# Minibinder mutations against ATP synthase subunit delta

Target, ATP synthase subunit delta from Chloroflexota: MTIRLAARRYARAIFEIALERNELDKWQADLASLAGLKKDEAVLSWLANPRADGGLKTQYLEQLGLGPLGQNLAHLLLGKGRLGMADEIDDEYQRLVARHQGLETAEVTTAVPLSDVEKENLAKRLGTVTGKKVVLKTAVDTQIIGGITARINDQLLDGSTRRRLLDLKKAISGGR

Starting design, a 63-residue minibinder: QRENFELLLALARVLGRFIKRRLRETGRPDPEDVDIFAYLARELRRSPEGRREFDDLLREFGI

Here is the predicted structure of the unmutated complex.
Amino acid sequence: MTIRLAARRYARAIFEIALERNELDKWQADLASLAGLKKDEAVLSWLANPRADGGLKTQYLEQLGLGPLGQNLAHLLLGKGRLGMADEIDDEYQRLVARHQGLETAEVTTAVPLSDVEKENLAKRLGTVTGKKVVLKTAVDTQIIGGITARINDQLLDGSTRRRLLDLKKAISGGR
Amino acid sequence: QRENFELLLALARVLGRFIKRRLRETGRPDPEDVDIFAYLARELRRSPEGRREFDDLLREFGI
Repeated sequence: MTIRLAARRYARAIFEIALERNELDKWQADLASLAGLKKDEAVLSWLANPRADGGLKTQYLEQLGLGPLGQNLAHLLLGKGRLGMADEIDDEYQRLVARHQGLETAEVTTAVPLSDVEKENLAKRLGTVTGKKVVLKTAVDTQIIGGITARINDQLLDGSTRRRLLDLKKAISGGR
Repeated sequence: QRENFELLLALARVLGRFIKRRLRETGRPDPEDVDIFAYLARELRRSPEGRREFDDLLREFGI
């Protein structure tokens, strides 16, 4: 079982709970807090240690400011040894919320940071291809060849849209 | 205690829908969905209250 597939199941379940309870924003904040745990590997290692005091683990998790269901999620992931996947759960949850709002997320990696104008133009052109408003998730990797790569989930990469994606890539990078 | 049942039941309900949908479409469940569902079932059945709630959920899905 891949960690990405498991994270997508948790995120799907959480998203449906959040919709039923009209708590999309509350869950977003809680998942962001849990995803932030990866920034402190010593804390993650301590939480994963079965010999560490469970009462102190509980007190630590309670200090994250999570809501009641967010606390329950934290303890569930702790019990399964899956707190380390919290950032992947958060990523997939954000994607589901965006799609629910009529948005598509495009993961774009560039050799240099995109300007605000370039981001706006790329999002607009991807919106034409998808028929939805697009939100960019950008990253910079100075080692990529060609200056840009784009990863578009779902139907954006079918054969009928391939040429349009190449045209968008050229437009963003200055066509060359 | 009750907060634990609430989340576990909600997750189990969502996973039950995925399992039922996949069975209807392909005749076989996704093994990952079954694994997580089995874990939730075990946790819910630790108490008589959780067991009753989980049994009610199974009846809801016709599984």

The site is mostly helical, with nonpolar target residues such as A13, I17, W27, L73 and L76 alongside the charged R9, R12, E16, E20, R21 and K80. The binder meets it through helix 1, helix 2 and the loop between them. All structures and binding effects described here come from computational prediction, not from experiments.

Each step mutates the best design so far. Mutations always refer to the binder, and target residues are labelled as such.

## 1. N4R, A10L, Y39D

In helix 1, N4 grazes target N72 and A10 rests on target I17. In helix 2, Y39 lies against target L76 and K80.

Together, the mutations are predicted to stabilize the complex greatly, and all are carried forward. The binder shifts: L10 reaches target L69 as well as I17, L7 gains a backbone hydrogen bond to target N72, and D35 and I36 meet target M1 and A6, respectively. R4 stays peripheral. D39 lightly touches target K80 and R82, whose positive charge may suit an acid, though no single mutation can be credited.

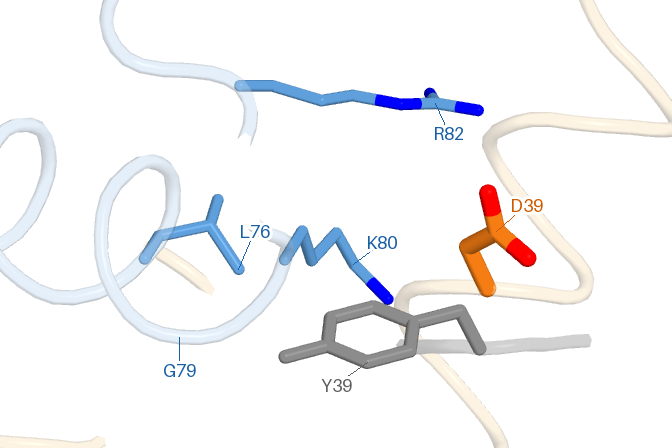
Y39D near target L76, K80 and R82, with the old side chain in gray, the new one in orange and target residues in blue. Throughout, dashed lines are the polar contacts of just the one model drawn; some don't hold up in repeat predictions, and the text doesn't count them.

## 2. R4N, V14T, E32V

R4 brushes target N72, and V14 sits on target A13 and E16. E32, in helix 2, contacts target M1 and L5 and forms a salt bridge with target R9.

Predicted stability is about the same, so the set is not kept. T14 and V32 retain their neighbors, although the salt bridge disappears, suggesting that this charge pair is dispensable.

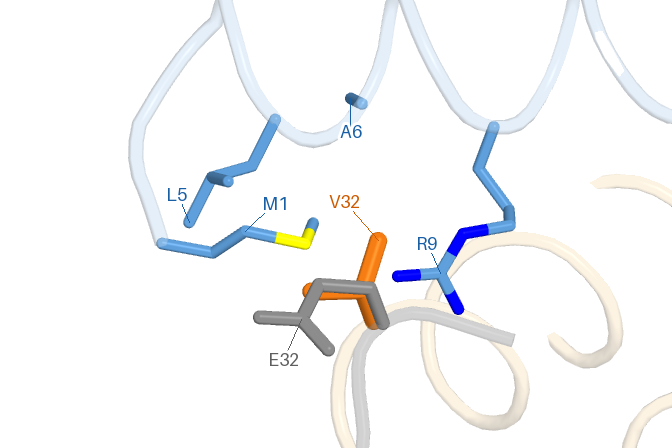
E32V beside target M1, L5, A6 and R9.

## 3. L15F, F18W

Both positions are in helix 1, where L15 only just reaches target A13 and F18 lies against target R12 and E16.

The pair is expected to help and joins the best design so far. F15 packs against target R9 and A13, while W18 covers target R9, R12 and A13 and hydrogen bonds to target E16. The larger rings probably suit the exposed surface around the small alanine, and tryptophan offers an NH donor that phenylalanine lacks.

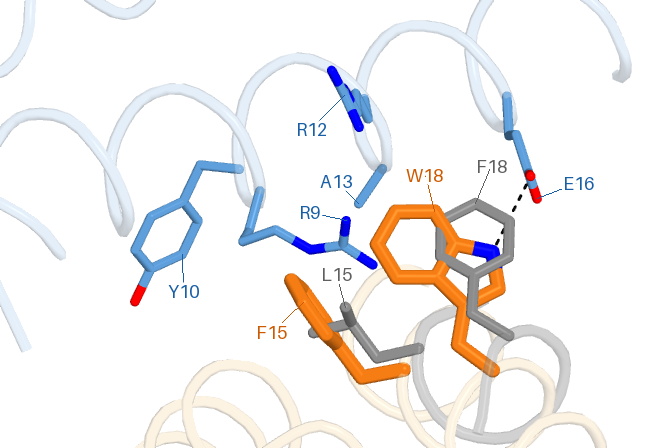
F18W and L15F with target R9, R12, A13 and E16.

## 4. E6R, F15L, I36V

E6 pairs with target R21 and touches target L69. F15 rests on target R9 and A13, and I36 on target M1, R9 and Y10.

The expected effect is neutral, and none is retained. R6 puts a like charge near target R21, L15 loses most of its contact, and V36 keeps the same partners. Tolerance of leucine at 15 hints that W18 mattered more in step 3.

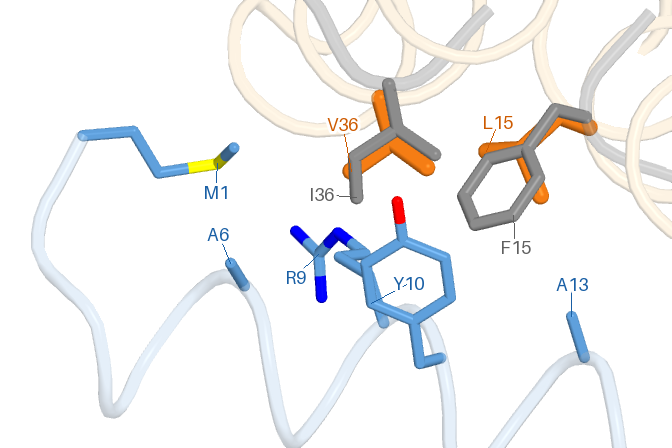
I36V and F15L among target M1, R9, Y10 and A13.

## 5. W18R, I63L

W18 spans target R9, R12 and A13 and hydrogen bonds to target E16. The terminal I63 has no consistent target contact.

These mutations are predicted to destabilize the complex and are dropped. R18 forms a salt bridge with target E16 but loses the ring's packing. Since L63 also makes no lasting contact, that loss is the likelier cause.

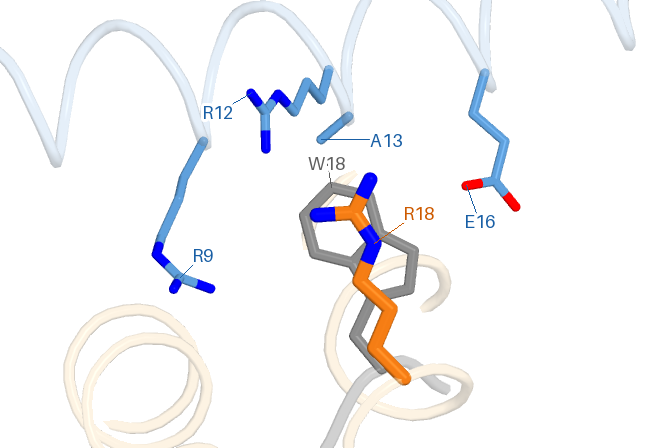
W18R with target R9, R12, A13 and E16.

## 6. D30N, E32K

The loop residue D30 grazes target R9, while E32 touches target M1.

Replacing both acids is expected neither to help nor to hurt, and the design stays as it was. N30 remains marginal, and K32 lies along target L5 and R9. Negative charge seems unnecessary at either position.

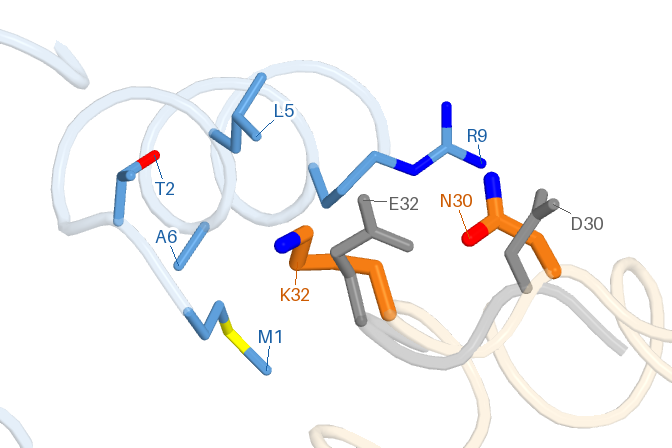
E32K and D30N near target M1, L5 and R9.

## 7. R2D, L8V, E32V

R2 has no regular partner on the target, L8 rests on target L76, and E32 contacts target M1.

The prediction shows little change in stability, so these are set aside. The shorter V8 loses its contact, while V32 spreads over target M1, L5, A6 and R9. The loss and gain may cancel, or both may be minor.

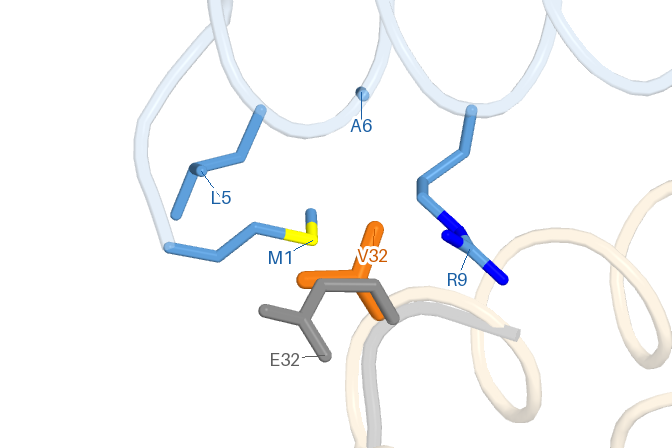
E32V against target M1, L5, A6 and R9.

## 8. D39E, E43Y

D39 and E43 both contact target K80 from helix 2, with E43 forming a salt bridge.

No net effect on binding is predicted, and neither mutation is adopted. Y43 loses contact, but the longer E39 forms salt bridges with target K80 and R82. One acid may be able to take over from the other at this basic patch.

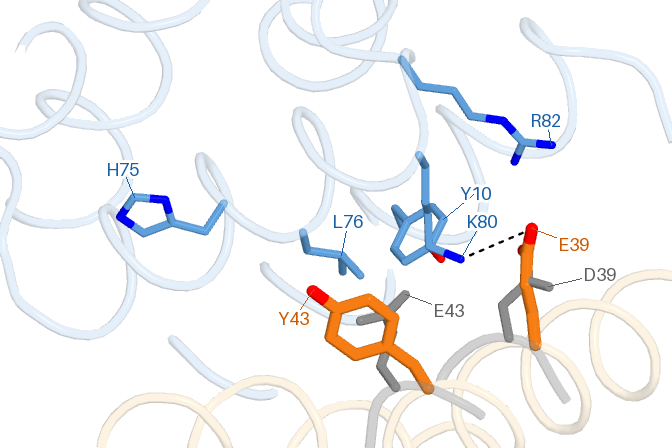
D39E and E43Y with target L76, K80 and R82.

## 9. L8A, L9V, L57V

L8 touches target L76. Neither L9 nor L57, in helix 3, engages the target consistently.

Shortening all three leaves predicted stability essentially unchanged, and the leucines stay. A8 no longer reaches target L76, which E43 now touches while losing its salt bridge to target K80. As in step 7, the contact from position 8 appears expendable.

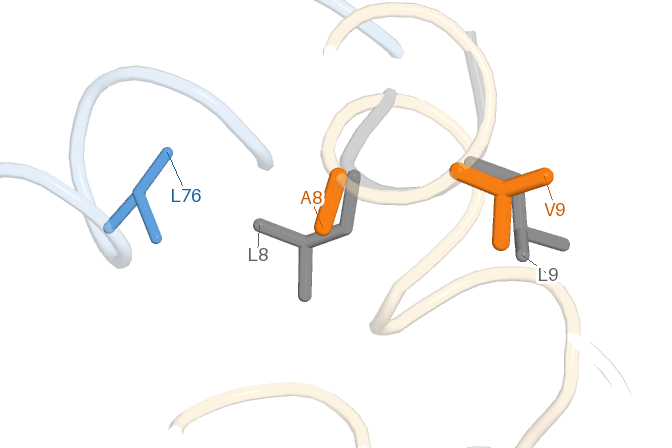
L8A and L9V with target L76.

## 10. W18Y, D35V, D39Y

W18 covers target R9, R12 and A13 and bonds to target E16. D35 skims target M1, and D39 contacts target K80.

This combination is expected to hurt and is discarded. Y18 keeps a hydrogen bond to target E16 but gives up the broader packing. Y39 lies against target L76 and K80, and E43 loses its salt bridge. Either the smaller ring at 18 or poorer charge pairing around 39 could be responsible.

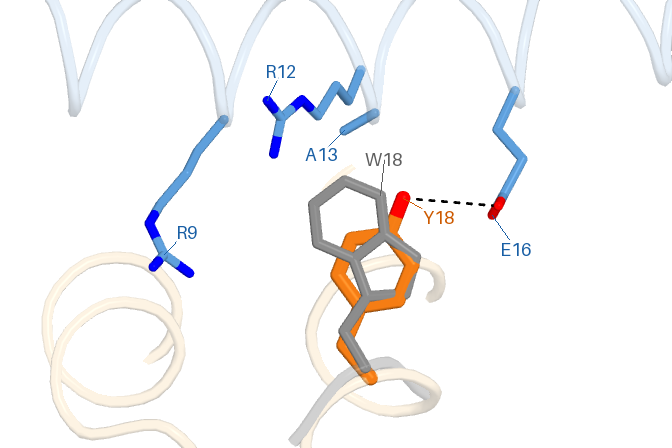
W18Y beside target R9, R12, A13 and E16.

## 11. L7F, D39Y

L7 nestles against target W27, N72 and L73, with a backbone hydrogen bond to that asparagine. D39 touches target K80.

The pair is predicted to destabilize the complex, so it is not kept. F7 has the same neighbors but lacks the hydrogen bond, and E6 and L10 both lose target L69. The bulkier ring may displace helix 1. Y39 could also contribute, despite its new hydrogen bond to the backbone of target L76.

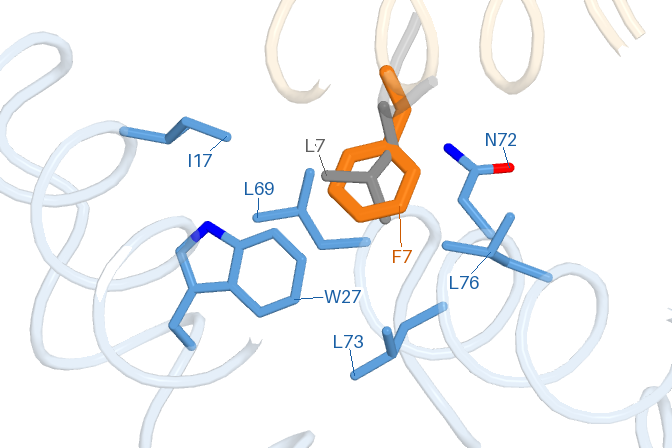
L7F among target W27, L69, N72 and L73.

## 12. E3V, R4N

E3 and R4, at the start of helix 1, make only glancing contact with target N72.

Binding is expected to stay much the same, and neither mutation carries forward. V3 gains a backbone hydrogen bond to target N72, while N4 remains peripheral. These side chains seem to matter little.

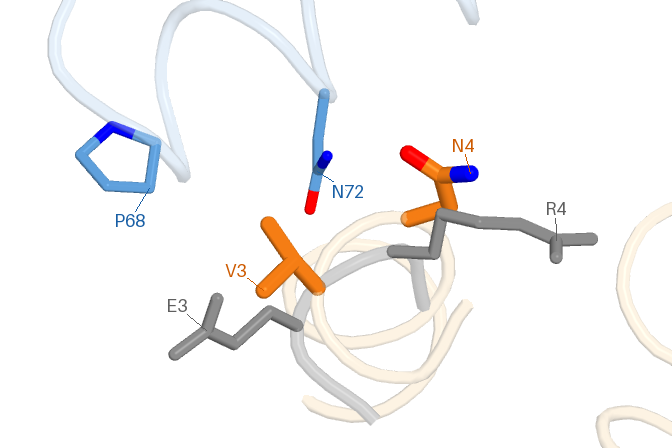
E3V and R4N near target P68 and N72.

## 13. E32V, D35E

In helix 2, E32 rests against target M1, which D35 only brushes.

The prediction is neutral, leaving the best design so far in place. V32 contacts target M1, L5 and R9, and E35 settles on target M1, but I36 loses target R9. Extra packing at this edge apparently brings little net benefit.

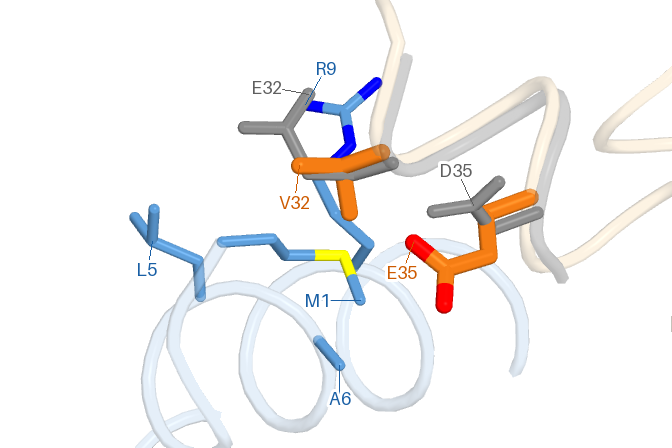
E32V and D35E with target M1, L5, A6 and R9.

## 14. R4L, L11A, R17N

R4 grazes target N72, L11 packs against target Y10 and I17, and R17 forms salt bridges with target E16 and E20.

The set is expected to hurt severely and is dropped. No reliable binding arrangement emerges, so new contacts cannot be described. Losing central hydrophobic packing together with the salt bridges is a plausible cause, but their shares cannot be separated.

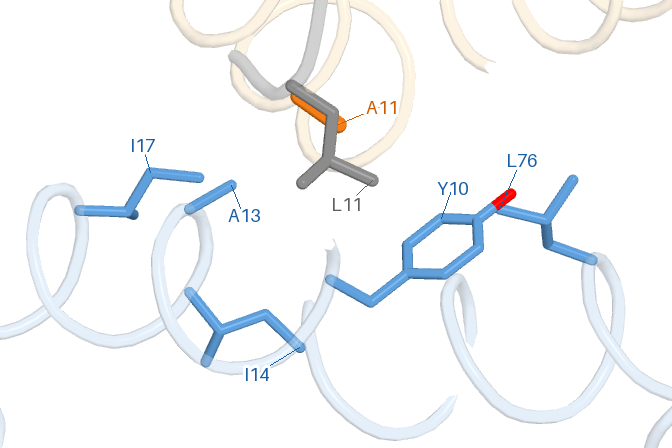
L11A, laid onto the earlier design's pose, with target Y10, A13, I14 and I17.

## 15. E3A, D35E, F61L

E3 and D35 lightly touch target N72 and M1, respectively. F61, in helix 3, has no lasting target contact.

These mutations are predicted to stabilize the complex, and all three enter the best design so far. E35 now packs against target M1, while A3 stays marginal and L61 stays off the interface. The contacts do not explain the gain, especially as D35E was also part of neutral step 13.

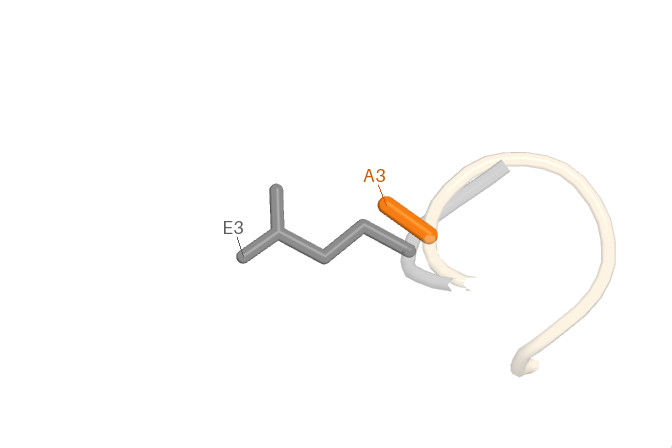
E3A, with no target residue close enough to be drawn.

## 16. L10A, L11K, I36T

L10 contacts target I17, R21 and L69, and L11 sits on target Y10 and I17. I36 meets target M1, R9 and Y10.

Strong destabilization is predicted, and the mutations are rejected. The binder can no longer be placed with confidence. Lysine at 11 would bring charge onto a nonpolar surface, a likely penalty, although the smaller side chains at 10 and 36 may add to it.

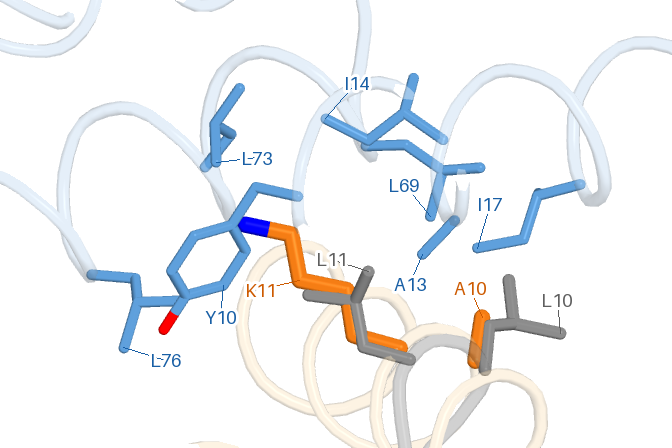
L11K and L10A, laid onto the earlier design's pose, with target Y10, I17 and L69.

## 17. L10E, W18R, E35R

L10 lies against target I17, R21 and L69. W18 engages target R9, R12, A13 and E16, and E35 touches target M1.

This set is expected to hurt a great deal and is not retained. E10 pairs with target R21 but sits near the like charge of target E20, while R18 and R35 make only faint contact. Lost tryptophan packing probably contributes, as in step 5, perhaps compounded by an acid against the nonpolar target I17.

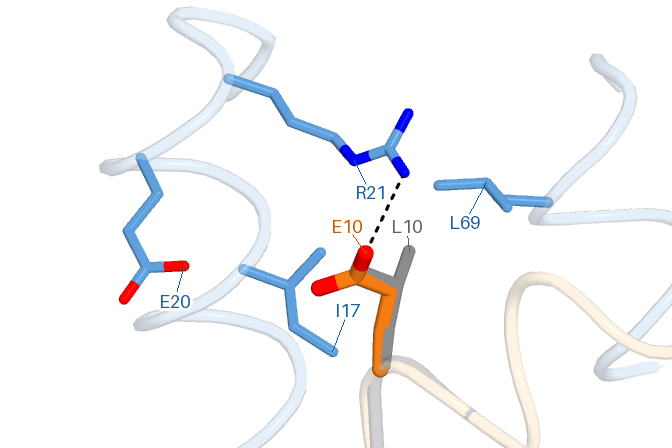
L10E with target I17, E20, R21 and L69.

## 18. L7F, D39A

L7 fits against target W27, N72 and L73 and makes its backbone hydrogen bond. D39 contacts target K80.

The complex is predicted to be destabilized, so both mutations are dropped. F7 adds target L69 but again loses the hydrogen bond. A39 loses contact, and the salt bridge from E43 to target K80 breaks. As in step 11, a poor phenylalanine fit cannot be distinguished from the cost of removing the acid.

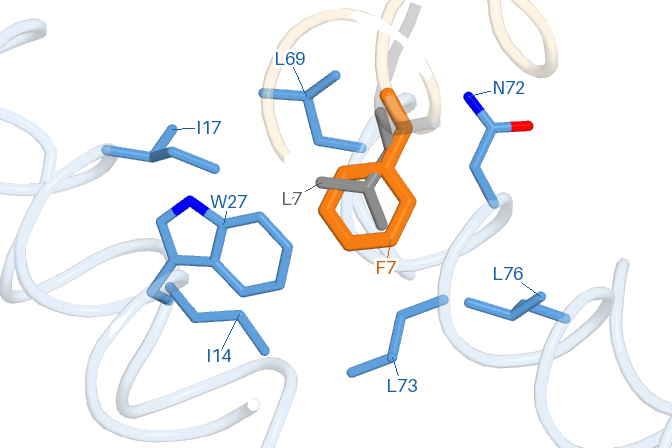
L7F beside target W27, L69, N72 and L73.

## 19. L10A, R28E

L10 touches target I17, R21 and L69, whereas the loop residue R28 has no persistent target partner.

Little difference in binding is expected, and the pair is not adopted. A10 keeps only target I17. Leucine's extra reach therefore seems optional, which cautions against crediting A10L for step 1 and points toward L11K or I36T in step 16.

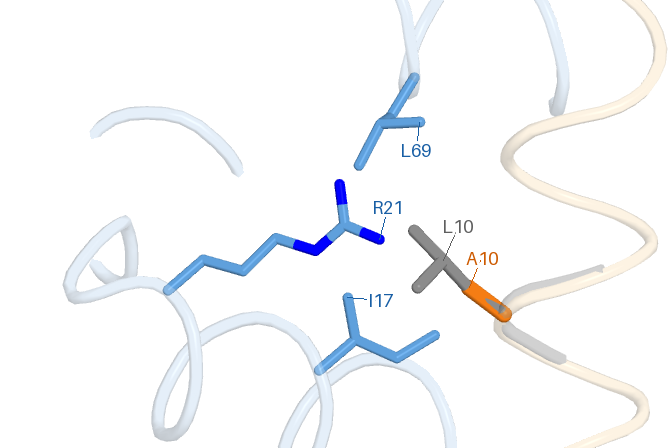
L10A with target I17, R21 and L69.

## The final design and what the target wants

The overall best design comes from step 15 and carries E3A, N4R, A10L, L15F, F18W, D35E, Y39D and F61L. It is predicted to form a far more stable complex than the starting design, with a confidently modelled interface.

Final sequence: QRARFELLLLLARVFGRWIKRRLRETGRPDPEDVEIFADLARELRRSPEGRREFDDLLRELGI

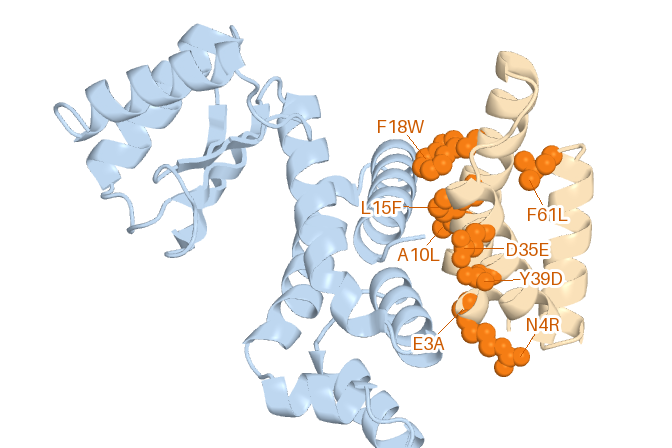
The final complex, with the target in pale blue, the binder in pale orange and side chains that differ from the start as orange spheres.

The predictions favor a hydrophobic face on binder helix 1: leucine at 7 against target W27, N72 and L73, leucine at 11 on target Y10 and I17, and a nonpolar residue at 10, where alanine appears sufficient. They also favor tryptophan at 18, which combines broad packing with a hydrogen bond to target E16. V14 and F15 complete this face, though threonine and leucine, respectively, seem tolerated.

Around that core, the favored designs match the target's charges. Binder R17 faces target E16 and E20, and an acid at 39, supported by E43, faces target K80 and R82. Binder D33 pairs with target R9, but is never varied. Nearby, isoleucine or valine at 36 covers target M1, R9 and Y10. Binder positions 4, 8, 30 and 32 appear permissive.

The predictions argue against alanine or lysine at 11, arginine or tyrosine at 18, phenylalanine at 7, an acid at 10, and removal of the charge at 17 or 39. Each of these comes with other mutations, so all remain inferences, with the most consistent support for keeping L11 and W18.